The target is an IS1096 element passenger TnpR family protein from Micromonospora.

Target sequence: MRPDPAGGGSLSIEVELVAGRGRSWWPRPGRVFAAGPTHTFAQLAEAVDRAFGRWDLDHLRMFVLPGGVEVSWSAWQDGPAFPGTHDGRRARLDLLTPGSCFAYVFDFGADWTHLCTIRRVSGTTCPPAVPALRGSWGDGPEQHGRDTADGTGHDAPAGLPPLLSSWRHLT

Starting minibinder: SNPFAELSHRFTQLMVEISKAPPEEFDALIEEFEEEYEEMLEGLDEEEAEESIKSTENFMRYLMKLIKRRQ

Predicted structure:
Amino acid sequence: MRPDPAGGGSLSIEVELVAGRGRSWWPRPGRVFAAGPTHTFAQLAEAVDRAFGRWDLDHLRMFVLPGGVEVSWSAWQDGPAFPGTHDGRRARLDLLTPGSCFAYVFDFGADWTHLCTIRRVSGTTCPPAVPALRGSWGDGPEQHGRDTADGTGHDAPAGLPPLLSSWRHLT
Amino acid sequence: SNPFAELSHRFTQLMVEISKAPPEEFDALIEEFEEEYEEMLEGLDEEEAEESIKSTENFMRYLMKLIKRRQ
Repeated sequence: MRPDPAGGGSLSIEVELVAGRGRSWWPRPGRVFAAGPTHTFAQLAEAVDRAFGRWDLDHLRMFVLPGGVEVSWSAWQDGPAFPGTHDGRRARLDLLTPGSCFAYVFDFGADWTHLCTIRRVSGTTCPPAVPALRGSWGDGPEQHGRDTADGTGHDAPAGLPPLLSSWRHLT
Repeated sequence: SNPFAELSHRFTQLMVEISKAPPEEFDALIEEFEEEYEEMLEGLDEEEAEESIKSTENFMRYLMKLIKRRQ
């Protein structure tokens, strides 16, 4: 039985901070969200950024979905989406493929990069009004703090696939 | 003020300006950014400058993607 995205339902989305400011992060801080198929990617991004304690939110964002599908939007609401991408202010989470993972990037300079995994899909559970935090582990880095510049991030353990290989597979 | 936040905000502004501008304006916008960026770097200590250079390299990959799509 497949969920019916057009008929409602809910998604459980796990978001792990993988990299940023030139470092890999280990253990990966993580957040879990309940969301619905009619929520926008901009709504999901807002929830993610708040959950990671980001206070300077006027930055460029991008989601990279399976098959190289890209979702982006400007920090300003008065401009168009970037060419060749879906507009995250309008594109809805029903673009997501059940059982897949996708990427979220906040701030194209710092390149705060997240691995997002759809853990559960329910066609009968009522989603929250907006994406809502349901779980949390690990402290995220301070958004503009020097602790990330001073080496507070950690390399991933040996034997994990390189992050770039994972992103290339998803793009 | 935090120089990383200032640099990141300038990235956002440049990306948006290029997304709206006709291609003949791209070189002028990028040149203007480069002048501002070089001045910012001169005011930073060595560790701040190194981090800012890495951040700008990441941003430039995204900017080049946008420019390619406009051509």

Every structure and outcome we look at is a computational prediction rather than a measurement.

## Trial 1: E51Y+M64E

We begin in the binder's third helix, where Glu51 forms a salt bridge with target Arg21 and Met64 has no steady contact. What E51Y+M64E does to predicted binding is improve it, so this becomes our working design. Tyr51 lies against Arg21, and binder Tyr62 gains target Phe82. An aromatic ring may suit arginine's flat, charged group, but we cannot credit either substitution alone.

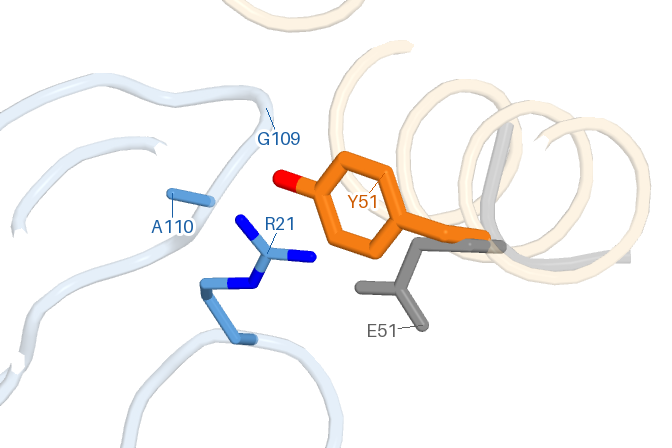
E51Y near target Arg21, with the old side chain gray, the new one orange and target residues blue. These views use one predicted model apiece and draw its polar contacts as dashes; a bond that most other predictions lack is treated as absent in the text.

## Trial 2: N2R+Y51T

Binder Asn2, in the opening loop, hydrogen-bonds to the backbone of target His144, while Tyr51 meets target Arg21. The binder with N2R+Y51T is predicted to underperform the working design. Arg2 only grazes target Trp55, and Thr51 scarcely reaches Arg21. The lost hydrogen bond, the lost ring or both may be responsible.

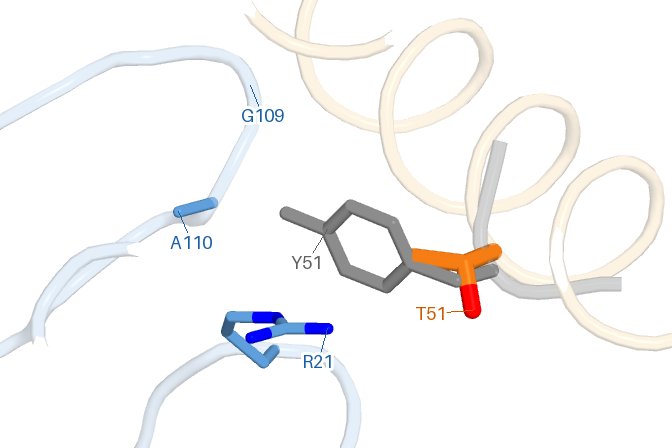
Y51T near target Arg21, Gly109 and Ala110.

## Trial 3: L66I

Leu66, in the binder's third helix, rests against target Phe82. As far as predicted binding goes, L66I is severely detrimental. The binder can no longer be placed reliably. Isoleucine is equally large but branches nearer the backbone, so shape probably matters here.

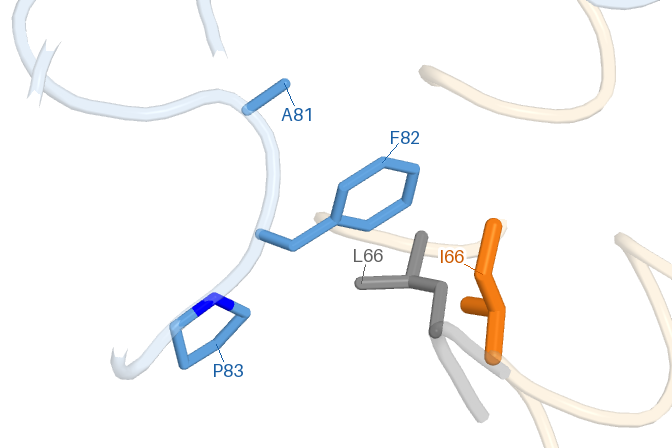
L66I near target Phe82 and Pro83.

## Trial 4: S8R

Now to the binder's first helix, where Ser8 hydrogen-bonds to target His59 and Asp107. What S8R does to modelled binding is reduce it sharply. No trustworthy arrangement emerges. Arginine might seem a good partner for aspartate, but it is probably too bulky for this spot.

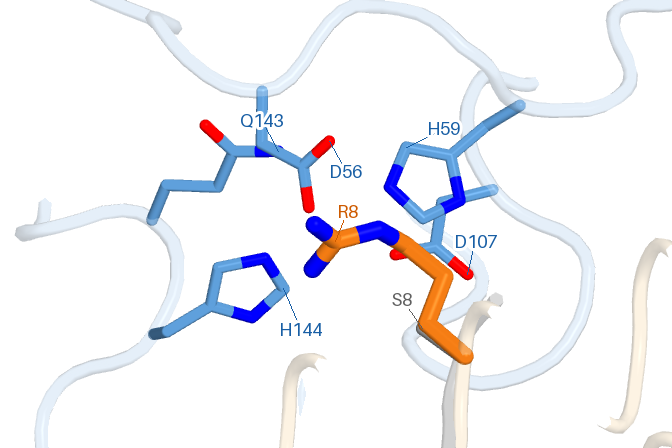
S8R laid onto the earlier design's pose, near target His59 and Asp107.

## Trial 5: F4I+R70Q

In the binder's first helix, Phe4 contacts target Arg21, His144, Gly145 and Arg146; in its third, Arg70 brushes target Pro83. With F4I+R70Q, the binder is expected to fall short of the working design. Gln70 settles against Pro83, but Ile4 keeps only a faint touch on His144. That shrunken contact is a plausible cause, though the pair leaves it unproven.

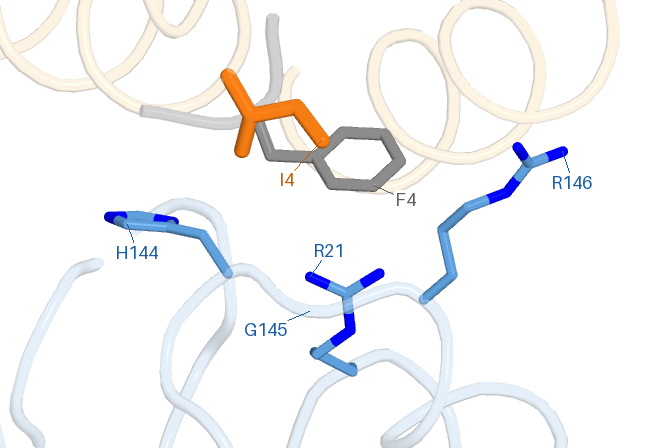
F4I near target Arg21, His144 and Arg146.

## Trial 6: N58M+Y62D

In the binder's third helix, Asn58 hydrogen-bonds to the backbone of target Gly109. Nearby Tyr62 meets target Phe82 and Phe108 and hydrogen-bonds to Asp111. For predicted binding, N58M+Y62D is very harmful, leaving the binder's placement uncertain. Methionine lacks asparagine's amide, and aspartate trades a ring for a charge that may repel Asp111.

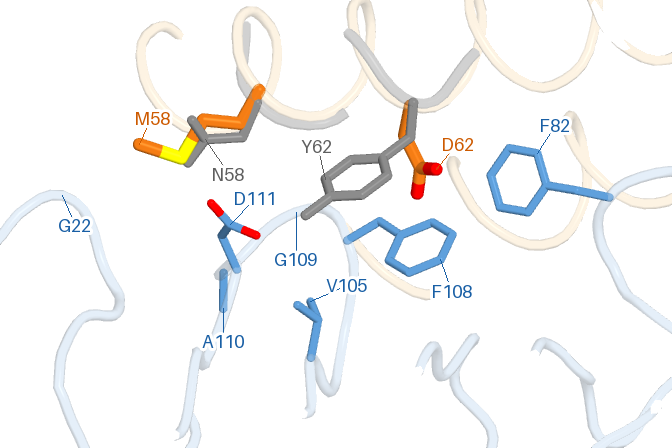
N58M+Y62D laid onto the earlier design's pose, near target Phe108, Gly109 and Asp111.

## Trial 7: H9F+F11S

Back in the binder's first helix, His9 hydrogen-bonds to target Asp56 and Phe11 lies against target Gly109. The computed effect of H9F+F11S is to reduce binding. Neither new residue holds a steady contact, presumably because phenylalanine cannot supply the hydrogen bond and serine cannot fill the ring's space.

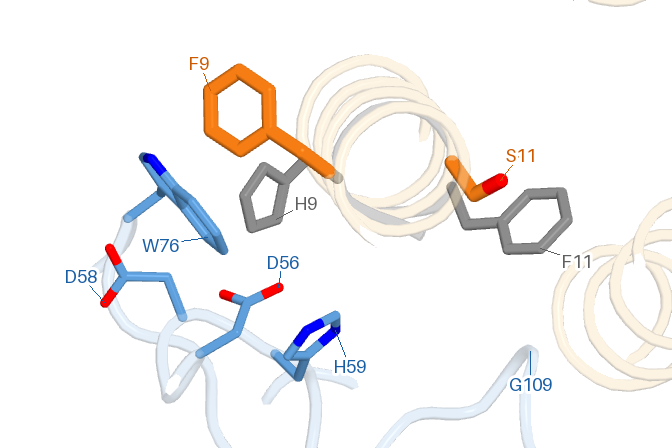
H9F+F11S near target Asp56 and Gly109.

## Trial 8: Q13V+R69N

Binder Gln13, in the first helix, has no steady partner. Arg69, in the third, pairs with target Glu70 and hydrogen-bonds to the backbone of target Pro83. The binder with Q13V+R69N is predicted to trail the working design badly. We get no dependable complex. Losing arginine's reach and charge could explain this, as could valine's weak preference for helices.

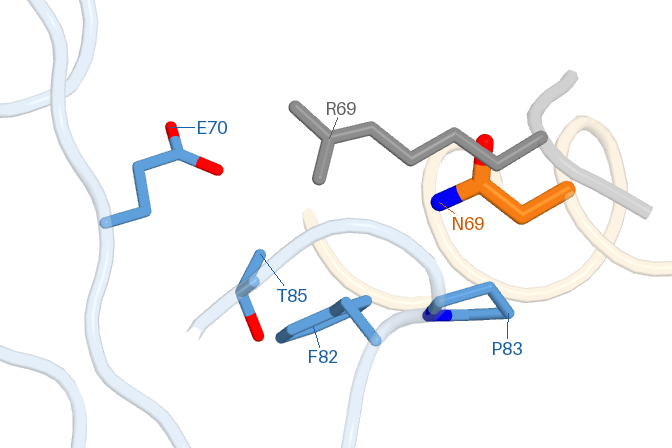
R69N near target Glu70 and Pro83.

## Trial 9: K20R

Lys20, in the binder's first helix, just reaches target Trp76. As far as modelled binding goes, K20R is detrimental. Arg20 touches Trp76 just as lightly, and binder Glu48 gains contact with target Arg146. The contacts do not explain this result.

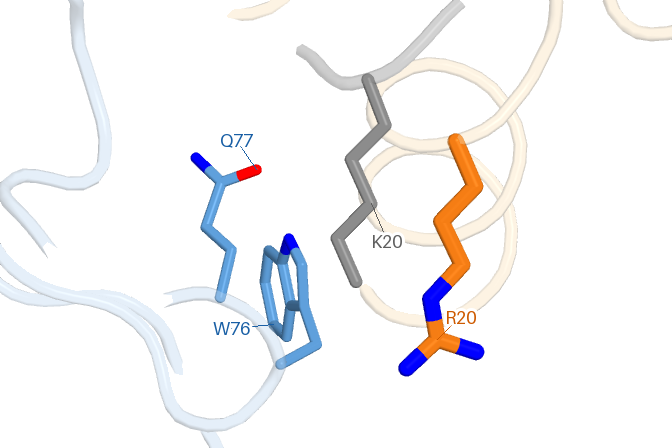
K20R near target Trp76 and Gln77.

## Trial 10: F4H+S52E

We return to binder Phe4, against target Arg21 and the His144 loop, and add Ser52, which has no steady contact from the third helix. What F4H+S52E does to predicted binding is improve it, and we carry both forward. His4 keeps His144, Glu52 has no steady partner, and binder Glu48 now meets target Arg146. Histidine may suit these polar surroundings, but neither substitution is tested alone.

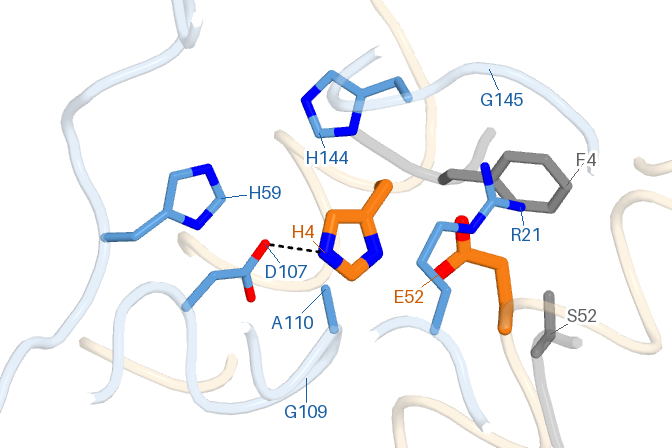
F4H+S52E near target Arg21, Asp107 and His144.

## Trial 11: N58T+R69K

Binder Asn58 still hydrogen-bonds to target Gly109, and binder Arg69 pairs with target Glu70. The binder with N58T+R69K is expected to underperform the working design. Thr58 instead rests on target Asp111, and Lys69 on target Phe82 and Pro83. These contacts apparently fail to replace the hydrogen bond and salt bridge, even though lysine keeps the charge.

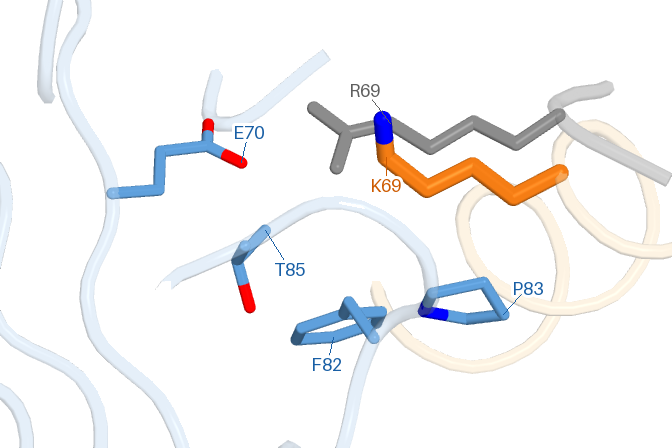
R69K near target Glu70, Phe82 and Pro83.

## Trial 12: R61E

Arg61, in the binder's third helix, grazes target Arg168. For predicted binding, R61E is beneficial, and it joins the working design. Glu61 forms a salt bridge with Arg168, so the likely reason is that repulsion has become attraction.

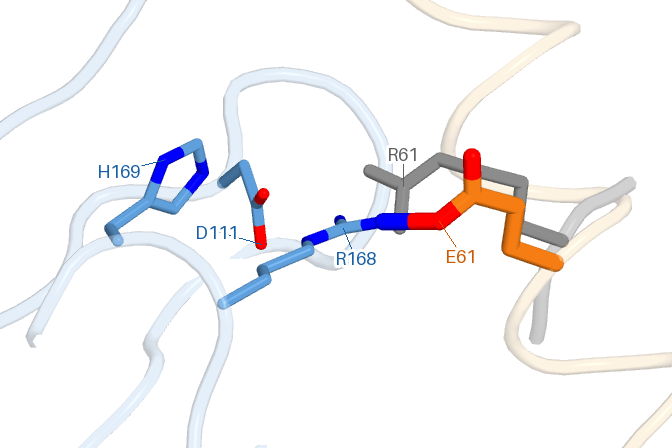
R61E near target Asp111 and Arg168.

## Trial 13: Y62M

Binder Tyr62 now sits among target Phe108, Asp111, Trp167 and Arg168, hydrogen-bonding to Asp111. What Y62M does to computed binding is reduce it greatly. Met62 retains only Phe108, and the binder shifts. Together with trial 6, this suggests the site needs a broad ring with a polar tip.

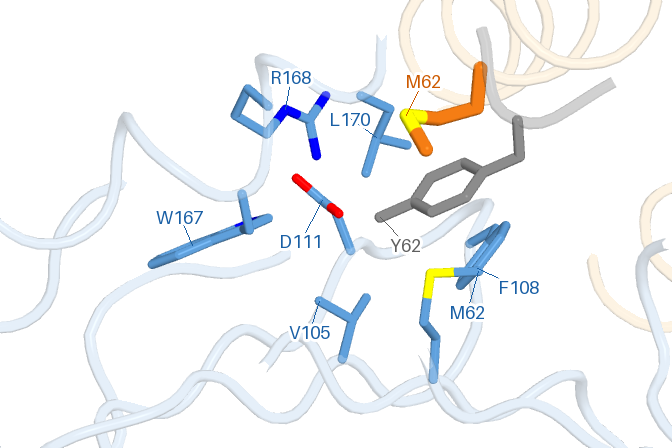
Y62M near target Phe108, Asp111, Trp167 and Arg168.

## Trial 14: F59K

One helical turn away, binder Phe59 lies against target Phe108 and Gly109. With F59K, the binder is predicted to fall far behind the working design. Lys59 reaches the same residues, but binder His4 loses the contacts it now has with target Asp107 and Gly109. Placing a charge against this nonpolar patch is probably costly.

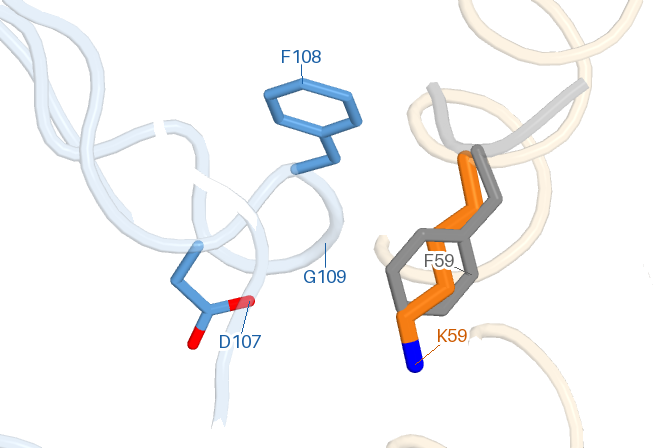
F59K near target Asp107, Phe108 and Gly109.

## Trial 15: M15R

Met15, in the binder's first helix, nestles against target Leu60 and Phe82. As far as expected binding goes, M15R is strongly detrimental. No convincing bound arrangement remains, likely because these hydrophobic neighbors offer nothing to offset arginine's charge.

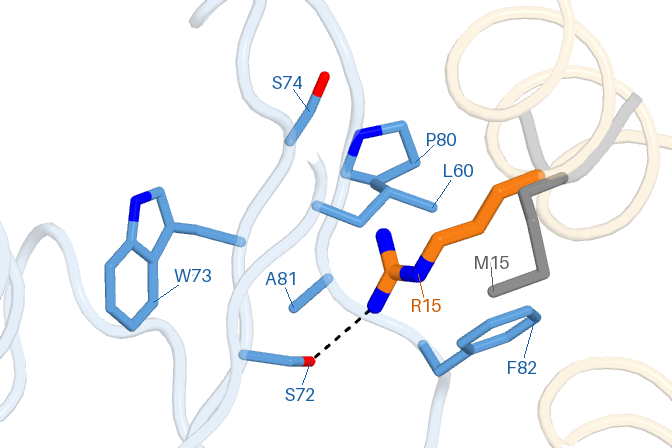
M15R near target Leu60 and Phe82.

## Trial 16: N2D+Y51I

Binder Asn2 rests against target His144, and binder Tyr51 against target Arg21. The predicted effect of N2D+Y51I is to weaken binding. Asp2 only skims target Trp55 and His144, as Ile51 does target Arg21 and Arg146. As in trial 2, losing the ring may hurt, but position 2 changes both times.

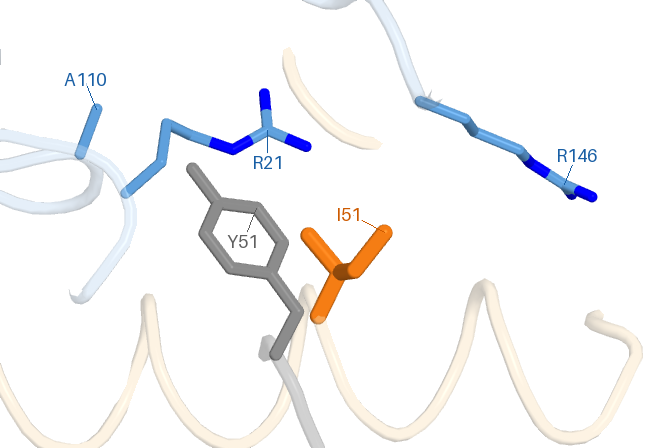
Y51I near target Arg21 and Arg146.

## What this target wants

Our best design comes from trial 12. It carries F4H+E51Y+S52E+R61E+M64E and is predicted to bind far better than the start, with a confidently modelled interface.

Final sequence: SNPHAELSHRFTQLMVEISKAPPEEFDALIEEFEEEYEEMLEGLDEEEAEYEIKSTENFMEYLEKLIKRRQ

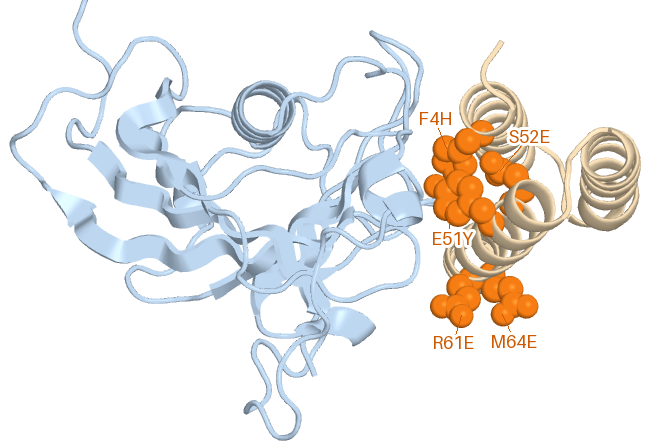
The whole final complex, with the target pale blue, the binder pale orange and side chains that differ from the start as orange spheres.

The predictions favor a hydrophobic center on the binder's first and third helices: Met15 against target Leu60 and Phe82, Phe59 and Tyr62 against target Phe108, and Leu66 beside target Pro83. Around it, they favor a small polar Ser8 near target His59, and an acidic Glu61 facing target Arg168.

With less certainty, since the evidence comes from paired substitutions, they also favor binder His4 by target His144, Phe11 by target Leu60, Tyr51 by target Arg21, Asn58 bonding to target Gly109, and Arg69 pairing with target Glu70.

They argue against charges at binder positions 15 and 59, bulk at 8, and removing the ring at 62. Even a conservative swap deserves care: isoleucine for Leu66 brings a large predicted loss.